Editing a minibinder against the Prp protease

The target is the ribosomal-processing cysteine protease Prp from Allobaculum, or possibly one domain of it.

Target sequence: MIRITVDLNQRNDIVSLQITGHADSAPYGKDLVCAGVSAVAITGLNAIDELFPDACDLECSNNRIRAAVRKPNAELQTALLMLATQLRNLAEDSAEYVTMETRQL

Starting binder sequence: SFFLVQDASPAERELNRRAHRIVFGGPFDAAALDALARRYTGERATYILSQYLIAGAFLAQQRGDEYVMEALREIARKHRDRFPEVVEILEQ

Folding the sequences together gives this model.
Amino acid sequence: MIRITVDLNQRNDIVSLQITGHADSAPYGKDLVCAGVSAVAITGLNAIDELFPDACDLECSNNRIRAAVRKPNAELQTALLMLATQLRNLAEDSAEYVTMETRQL
Amino acid sequence: SFFLVQDASPAERELNRRAHRIVFGGPFDAAALDALARRYTGERATYILSQYLIAGAFLAQQRGDEYVMEALREIARKHRDRFPEVVEILEQ
């Protein structure tokens, strides 16, 4: 099970985006759904980092991909929302394997 | 190991930009992606290209685009010594 978590502040701005895998010892599973969700997230976050250098802390470890906003701005929020929207659509299409939740902090 | 752009060389950044455009930015161009695989051959380049092969295949699967899916499989097979895990994922 892949879990996607989006954390919002009180203004509903995205402050973090996280992807974790169920019981994985690798960055992503070997099936196309798990590997694909991870690859879409990684390529999307790399594109965001290219557009907004140093605006996010980016982390990838064993079964965790995480972006945390350090330097907020409106254009970054739009880009993060586009990625979160893409990931939500993918999660809905693969609901047996992927869940997505949004948390108000 | 997963976010090469933050530690990437100018060549790795250029590869990432070109691969992103091919996979996400317009009509898929298999020959262009294969040319990138031939031009950029380091370990970090292989990681970057693997992500785009996998992301492209996943999106093609979601759209039912068997032509793009098979084109991505063929690129991965052609370069199997670099992409053995990608081949495994794409040929289920």
């Amino acid at each position: 099970m892949i879990r996607i978590t989006v954390d919002l502040n009180q203004r509903n701005d995205i402050v973090s985006l996280q992807i974790t895998g169920h019981a994985d010892s690798a960055p992503y599973g070997k099936d196309l759904v798990c590997a694909g969700v991870s690859a879409v997230a990684i390529t999307g976050l790399n594109a965001i980092d290219e557009l907004f250098p140093d605006a996010c802390d980016l982390e990838c470890s064993n079964n965790r991909i995480r972006a945390a906003v350090r330097k907020p701005n409106a254009e970054l929020q739009t880009a993060l929302l586009m990625l979160a929207t893409q990931l939500r659509n993918l999660a809905e299409d693969s609901a047996e394997y992927v869940t997505m939740e949004t948390r108000q902090l | 190991s997963f976010f090469l752009v933050q530690d990437a060389s100018p060549a790795e950044r250029e590869l990432n930009r070109r691969a992103h455009r091919i996979v996400f930015g317009g009509p898929f161009d298999a020959a262009a992606l294969d040319a990138l695989a031939r031009r950029y051959t380091g370990e970090r380049a292989t990681y970057i290209l693997s992500q785009y092969l996998i992301a492209g295949a996943f999106l093609a699967q979601q759209r039912g685009d068997e032509y793009v899916m098979e084109a991505l499989r063929e690129i991965a097979r052609k370069h199997r010594d670099r992409f053995p895990e990608v081949v495994e994922i794409l040929e289920q």

All structures and outcomes here are computed predictions, and none is confirmed by experiment.

Does F58H/L59K/Q61K help or harm predicted binding? In the binder's third helix, Phe58 lies against the target's Leu32, Val33, Gly36, Val37 and Leu90, Leu59 against Val40, and Gln61 against Leu32.

It harms it severely, and the starting binder remains the working design. No reliable bound arrangement emerges. Polar and charged groups probably suit this greasy surface poorly, though no single edit can be blamed.

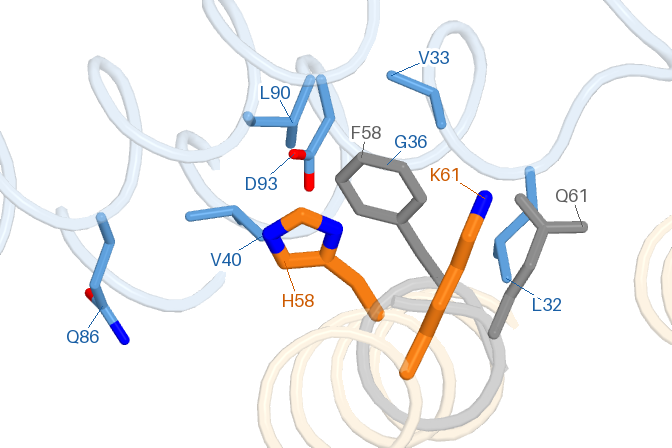
F58H and Q61K near the target's Leu32, Val33 and Leu90, with old side chains gray, new ones orange and target residues blue. Each close-up shows one of several predicted models, with close polar atoms joined by dashes; some don't hold up in repeat predictions, and the text doesn't count them.

With L4G/A55Y/L59A, would the binder be expected to hold on more firmly? Its Leu4, in the opening loop, grazes the target's Asn46, while Ala55 rests on the target's Ala39 and Val40, and Leu59 on Val40.

No, far less firmly. Gly4 still grazes Asn46, Tyr55 keeps only Val40, and Ala59 has no stable contact. The binder's Phe58 also loses the target's Val37. Enlarging one side chain while shrinking another may spoil the helix's fit, but the edits are not separated.

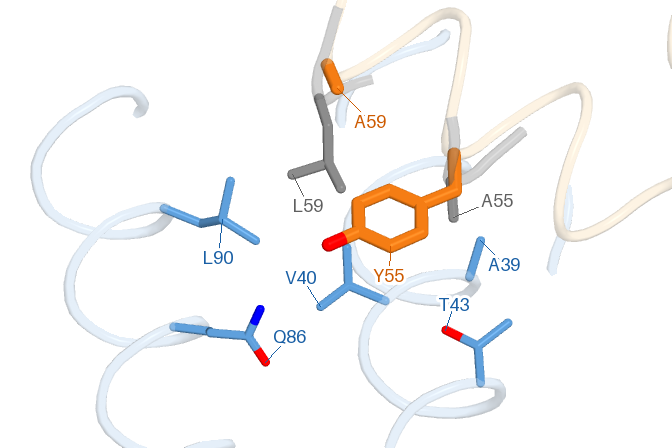
A55Y and L59A beside the target's Ala39, Val40 and Thr43.

What is the verdict on F3D? The binder's Phe3, in the opening loop, leans on the target's Ile42 and Asn46.

It is neutral in the prediction, so Phe3 stays. Asp3 only brushes the target's Leu58 and Glu59, while the binder's Asn16 gains a hydrogen bond to the target's Asn46. That bond may offset the lost ring contacts.

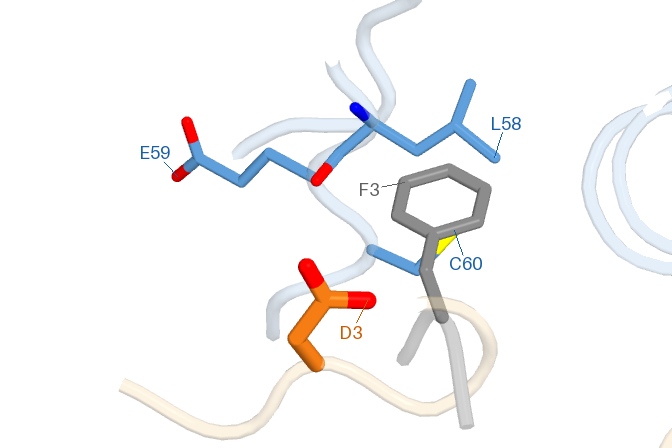
F3D near the target's Leu58, Glu59 and Cys60, with the old binder laid onto the new pose.

Is V5N/R17K/Y52W predicted to bind more strongly or more weakly than the working design? The binder's Val5 touches the target's Asn46, Arg17 in the first helix forms a salt bridge with the target's Glu50, and Tyr52 in the third covers the target's Thr43.

Much more weakly. Asn5 gains hydrogen bonds to Asn46 and Trp52 stays on Thr43, but Lys17 hardly reaches Glu50. Lysine keeps the charge without arginine's reach or broad bonding group, which could matter, as could either other edit.

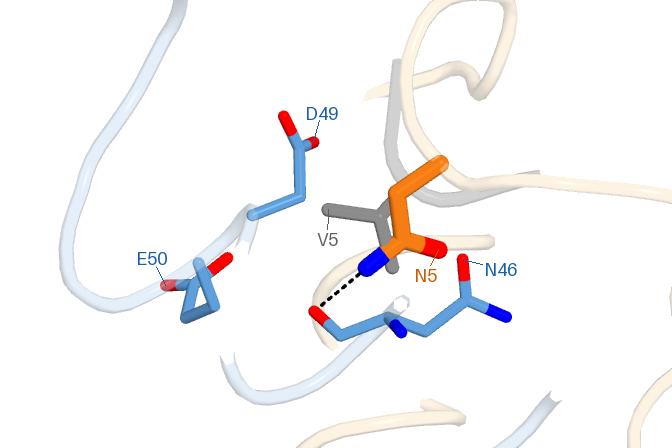
V5N beside the target's Asn46, Asp49 and Glu50.

Does Q6I count as affinity-enhancing, affinity-reducing or neutral in the model? The binder's Gln6, in the opening loop, meets the target's Asp49 and Leu58.

It counts as affinity-reducing and is dropped. Ile6 keeps Leu58 but loses Asp49. A flexible polar side chain plausibly suits this partly charged spot better than a branched hydrocarbon.

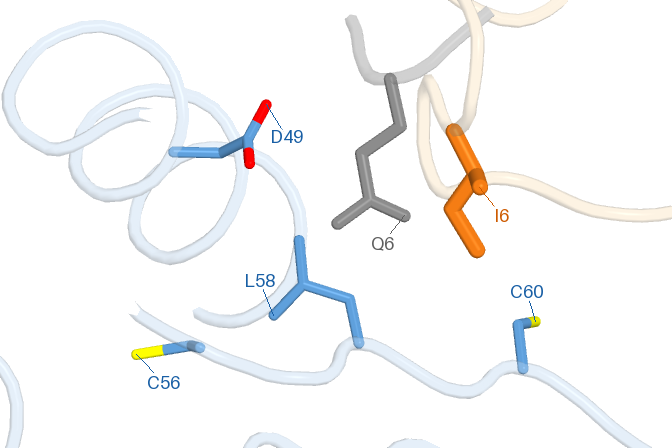
Q6I with the target's Asp49, Cys56, Leu58 and Cys60.

What does F24I do to computed binding? The binder's Phe24, in the first helix, presses on the target's Thr43.

It enhances it, and this variant becomes the working design. Ile24 has no lasting target contact, while the binder's Ala57 now reaches the target's Leu32. Removing the ring may let the third helix settle better, though the contacts alone do not explain the gain.

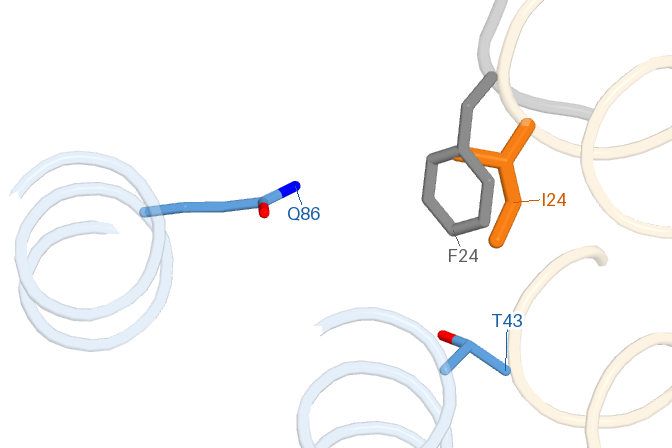
F24I near the target's Thr43 and Gln86.

Plainly put, does I54H help or harm? In the working design, the binder's Ile54 sits in the third helix over the target's Ala35 and Ala39.

It does great harm to predicted binding. His54 touches only Ala35. These alanines offer methyl groups and no side-chain hydrogen-bond partners, so a polar ring is probably a poor match.

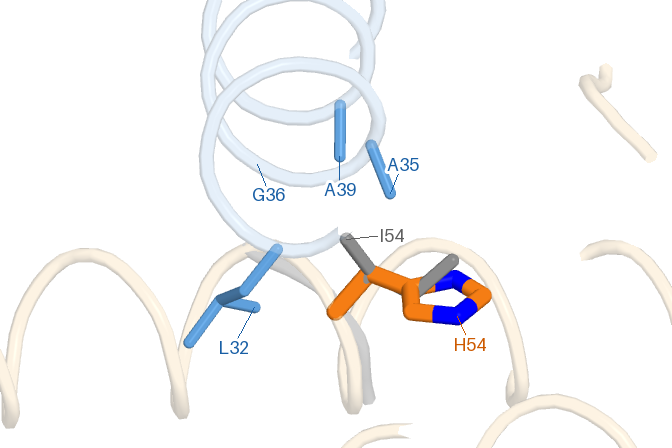
I54H facing the target's Ala35, Gly36 and Ala39.

Would L59F give a firmer predicted hold? The binder's Leu59, further along that helix, now contacts the target's Val40 and Leu90.

No, a much weaker one. Phe59 keeps only Val40, and the binder's Ala55 and Phe58 lose the target's Val40 and Val37, respectively. A new hydrogen bond from the binder's Gln62 to the target's Asp93 does not compensate. The rigid ring seems to disturb its neighbors, suggesting that shape matters as well as greasiness.

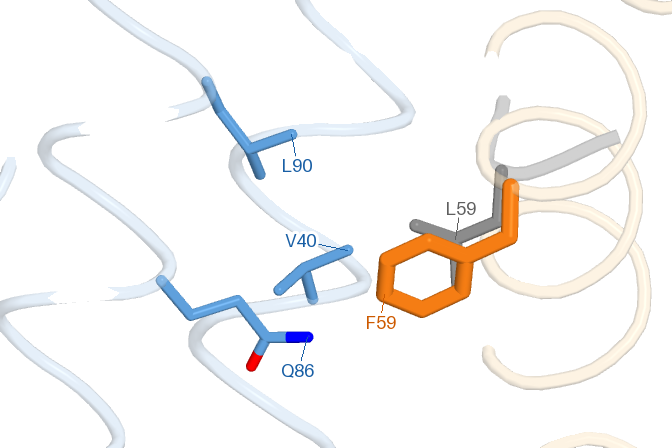
L59F among the target's Val40, Gln86 and Leu90.

What is the verdict on A55R? The binder's Ala55 tucks its methyl group against the target's Ala39 and Val40.

It is strongly detrimental in the model. Arg55 touches Val40 and hydrogen-bonds to the target's Thr43, but the binder shifts, and its distant Arg13 loses a salt bridge with the target's Glu50. There is probably too little room for a long side chain where the helices approach so closely.

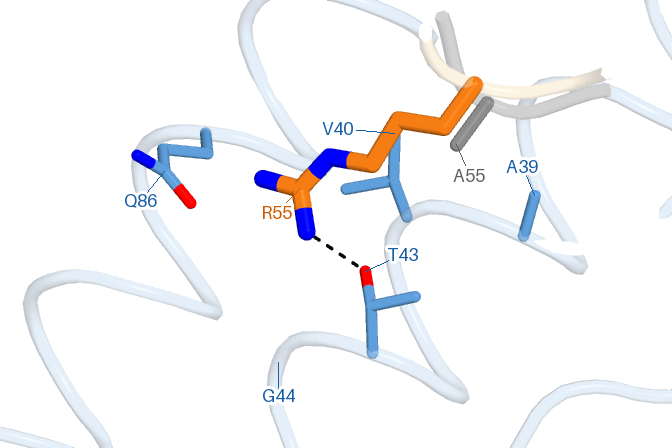
A55R against the target's Ala39, Val40 and Thr43.

Is F58M expected to be a stronger or a weaker binder than the working design? The binder's Phe58 still spans the target's Leu32, Val33, Gly36, Val37 and Leu90.

A stronger one, and it becomes the working design, carrying F24I along. Met58 trades Val37 for the target's Val40 and keeps the rest. The binder's Gln62 bonds to the target's Asp93, and Phe3 gains the target's Ile42 and Leu45. Methionine is nonpolar but flexible, so it may follow this surface more closely than a flat ring.

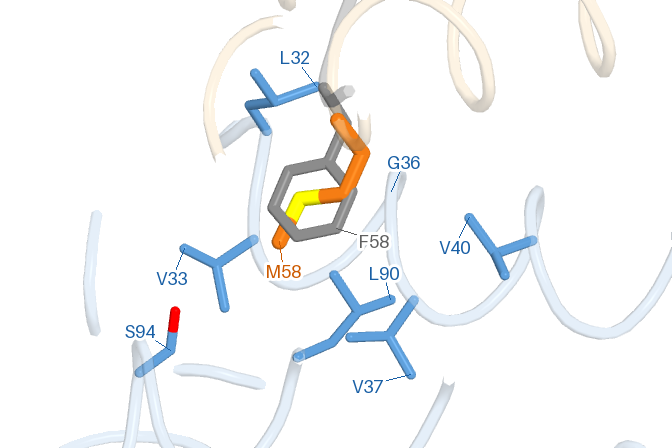
F58M among the target's Leu32, Val33, Gly36, Val37, Val40 and Leu90.

How should E88W be classed: affinity-enhancing, affinity-reducing or neutral? The binder's Glu88, in the fifth helix, forms a salt bridge with Lys30 in a target loop.

Its predicted effect is sharply affinity-reducing. Trp88 lies against Lys30 without any charge pairing, and the binder's Phe3 loses the target's Glu59. The bulky ring may sit awkwardly by this polar loop, but its effect cannot be separated from the loss of the bridge.

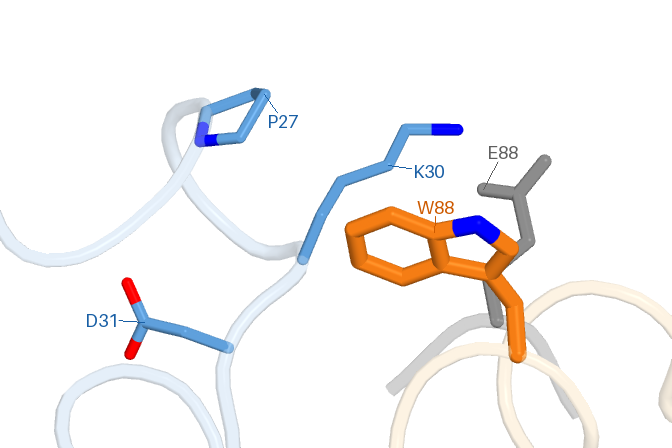
E88W beside the target's Pro27, Lys30 and Asp31.

What does L4E do to modelled binding? The binder's Leu4 now hydrogen-bonds through its backbone to the target's Asn46.

It impairs it badly. Glu4 holds no consistent contact, and the binder's Arg13, Ala57 and Met58 lose the target's Glu50, Leu32 and Val40, respectively. Glutamate has the same backbone, so the effect is presumably indirect, perhaps through a change in how the loop lies.

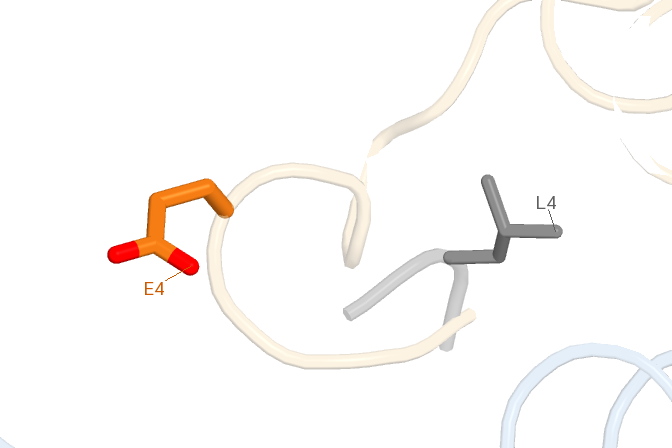
L4E, with the old binder laid onto the new pose and no target residue close enough to draw.

Does R17L/A55E/Q61E help or harm? The binder's Arg17 pairs with the target's Glu50, Ala55 sits on the target's Ala39 and Val40, and Gln61 on its Leu32.

Predicted binding suffers heavily, and no trustworthy complex appears. The variant removes a salt-bridge partner and aims acids at nonpolar residues. Crowding at binder position 55 would agree with the tyrosine and arginine variants, but any of the edits could contribute.

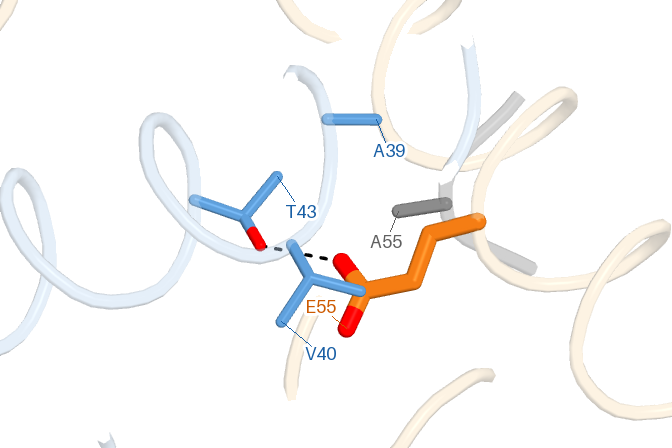
A55E near the target's Ala39, Val40 and Thr43.

Would the binder be expected to grip more firmly with V5A/Q6N/R17E? Its Val5 now touches the target's Asp49, Gln6 skims the target's Leu58, and Arg17 bridges to the target's Glu50.

No, far less firmly, again without a dependable bound structure. Glu17 would face another acid, making repulsion a plausible cause, although both loop side chains are shortened at the same time.

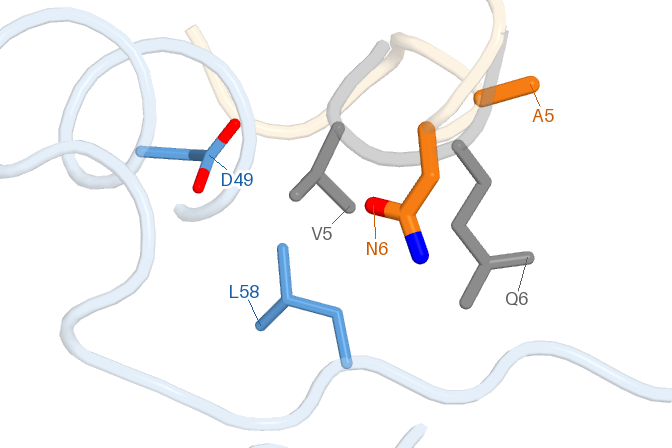
V5A and Q6N near the target's Asp49 and Leu58, with the variant laid onto the earlier design's pose.

What is the verdict on F2R/Y52F/I54L? The binder's Phe2, in the opening loop, currently has no stable target contact, while Tyr52 covers the target's Thr43 and Ile54 the target's Ala35 and Ala39.

It is beneficial in the prediction, and all three edits join the working design. Arg2 forms a salt bridge with the target's Asp24 and touches its Cys60. Phe52 stays on Thr43 without the hydroxyl, and Leu54 keeps only Ala35, as histidine did, but is nonpolar. The new charge pair is an appealing explanation, though no edit is tested alone.

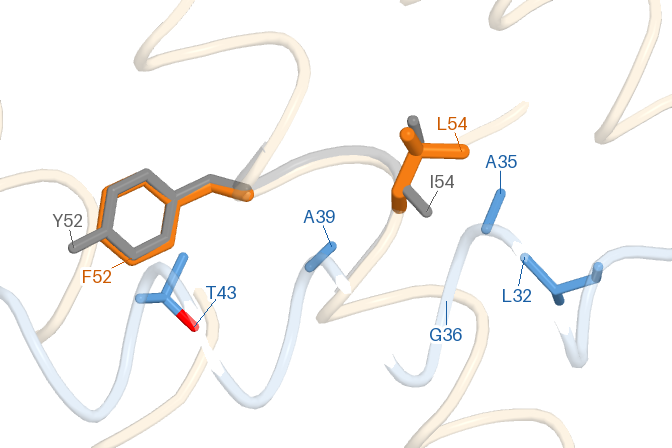
I54L and Y52F facing the target's Ala35, Ala39 and Thr43.

Does M58F make a stronger or a weaker predicted binder? The binder's Met58 now rests on the target's Leu32, Gly36, Val40 and Leu90.

A weaker one, so methionine stays. Phe58 regains the target's Val33 and Val37 but gives up Val40, and the binder's Gln62 moves its hydrogen bond from the target's Asp93 to Ser94. Methionine is favored in both backgrounds, which suggests that fit counts for more here than touching extra residues.

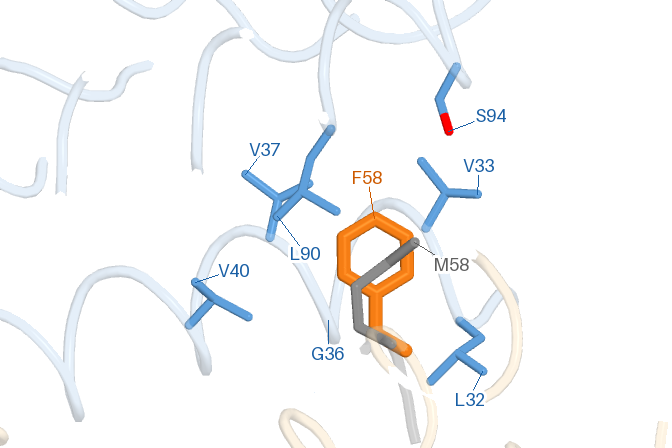
M58F among the target's Leu32, Val33, Val37, Val40 and Leu90.

Is Q61W affinity-enhancing, affinity-reducing or neutral in the model? The binder's Gln61, late in the third helix, touches the target's Leu32.

It is neutral, and Gln61 is kept. Trp61 touches the same leucine and finds no other partner. The position probably lies at the rim, where extra bulk fits but adds little.

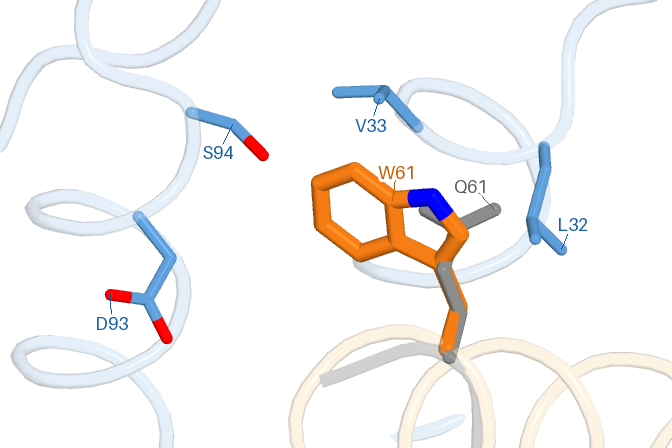
Q61W near the target's Leu32, Val33, Asp93 and Ser94.

What does E88K do to computed binding? The binder's Glu88 no longer pairs with the target's Lys30 and only brushes its Gly29.

It leaves binding about unchanged and is not adopted. Lys88 makes no persistent contact, while the binder's Leu4 takes over from Phe3 against the target's Leu58 and Glu59. With the salt bridge already absent, the charge at position 88 seems to matter little.

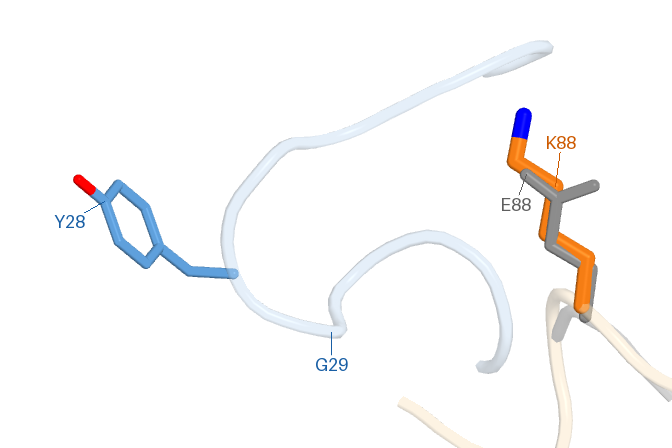
E88K near the target's Tyr28 and Gly29.

Does E88G help or harm predicted binding? The binder's Glu88 again starts in glancing contact with the target's Gly29.

Neither, really, so Glu88 stays. Gly88 just grazes the target's Lys30. This side chain appears dispensable in the working design, which hints that bulk contributed to the earlier tryptophan result, although that arose in a different background.

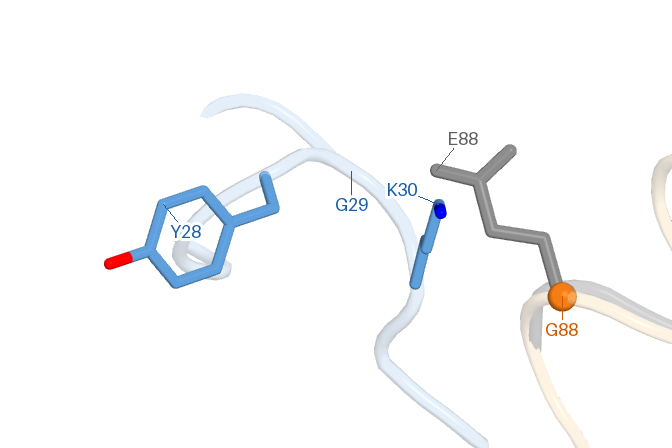
E88G beside the target's Tyr28, Gly29 and Lys30.

The best design overall carries F2R/F24I/Y52F/I54L/F58M. It has a confidently modelled interface and is predicted to bind far better than the starting binder.

Final binder sequence: SRFLVQDASPAERELNRRAHRIVIGGPFDAAALDALARRYTGERATYILSQFLLAGAMLAQQRGDEYVMEALREIARKHRDRFPEVVEILEQ

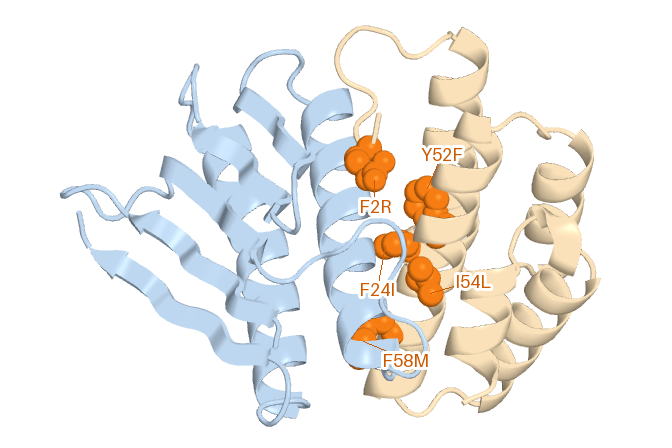
The final complex, with the target pale blue, the binder pale orange and the side chains that differ from the start as orange spheres.

What does this target want from a binder? The predictions chiefly favor a closely fitted, nonpolar face on the third helix. That means tiny Ala55 against the target's Ala39 and Val40, flexible Met58 across its Leu32, Gly36, Val40 and Leu90, and leucine at binder positions 54 and 59, with Phe52 over the target's Thr43. In the first helix, isoleucine is preferred to phenylalanine at position 24, despite making no steady contact.

Around this core, the favored design pairs its Arg2 with the target's Asp24, its Arg13 and Arg17 with the target's Glu50, and its Gln62 with the target's Asp93. Every variant replacing Arg17 fares much worse, though always with other edits present. The binder's Leu4 and Gln6 also appear worth keeping.

The predictions disfavor large or charged side chains at binder position 55, histidine at 54, phenylalanine at 58 or 59, glutamate at 4, isoleucine at 6 and tryptophan at 88. Positions 3, 61 and 88 each tolerate some change without gain. Above all, the modelled interface benefits little from a new hydrogen bond if the third helix loses its close fit.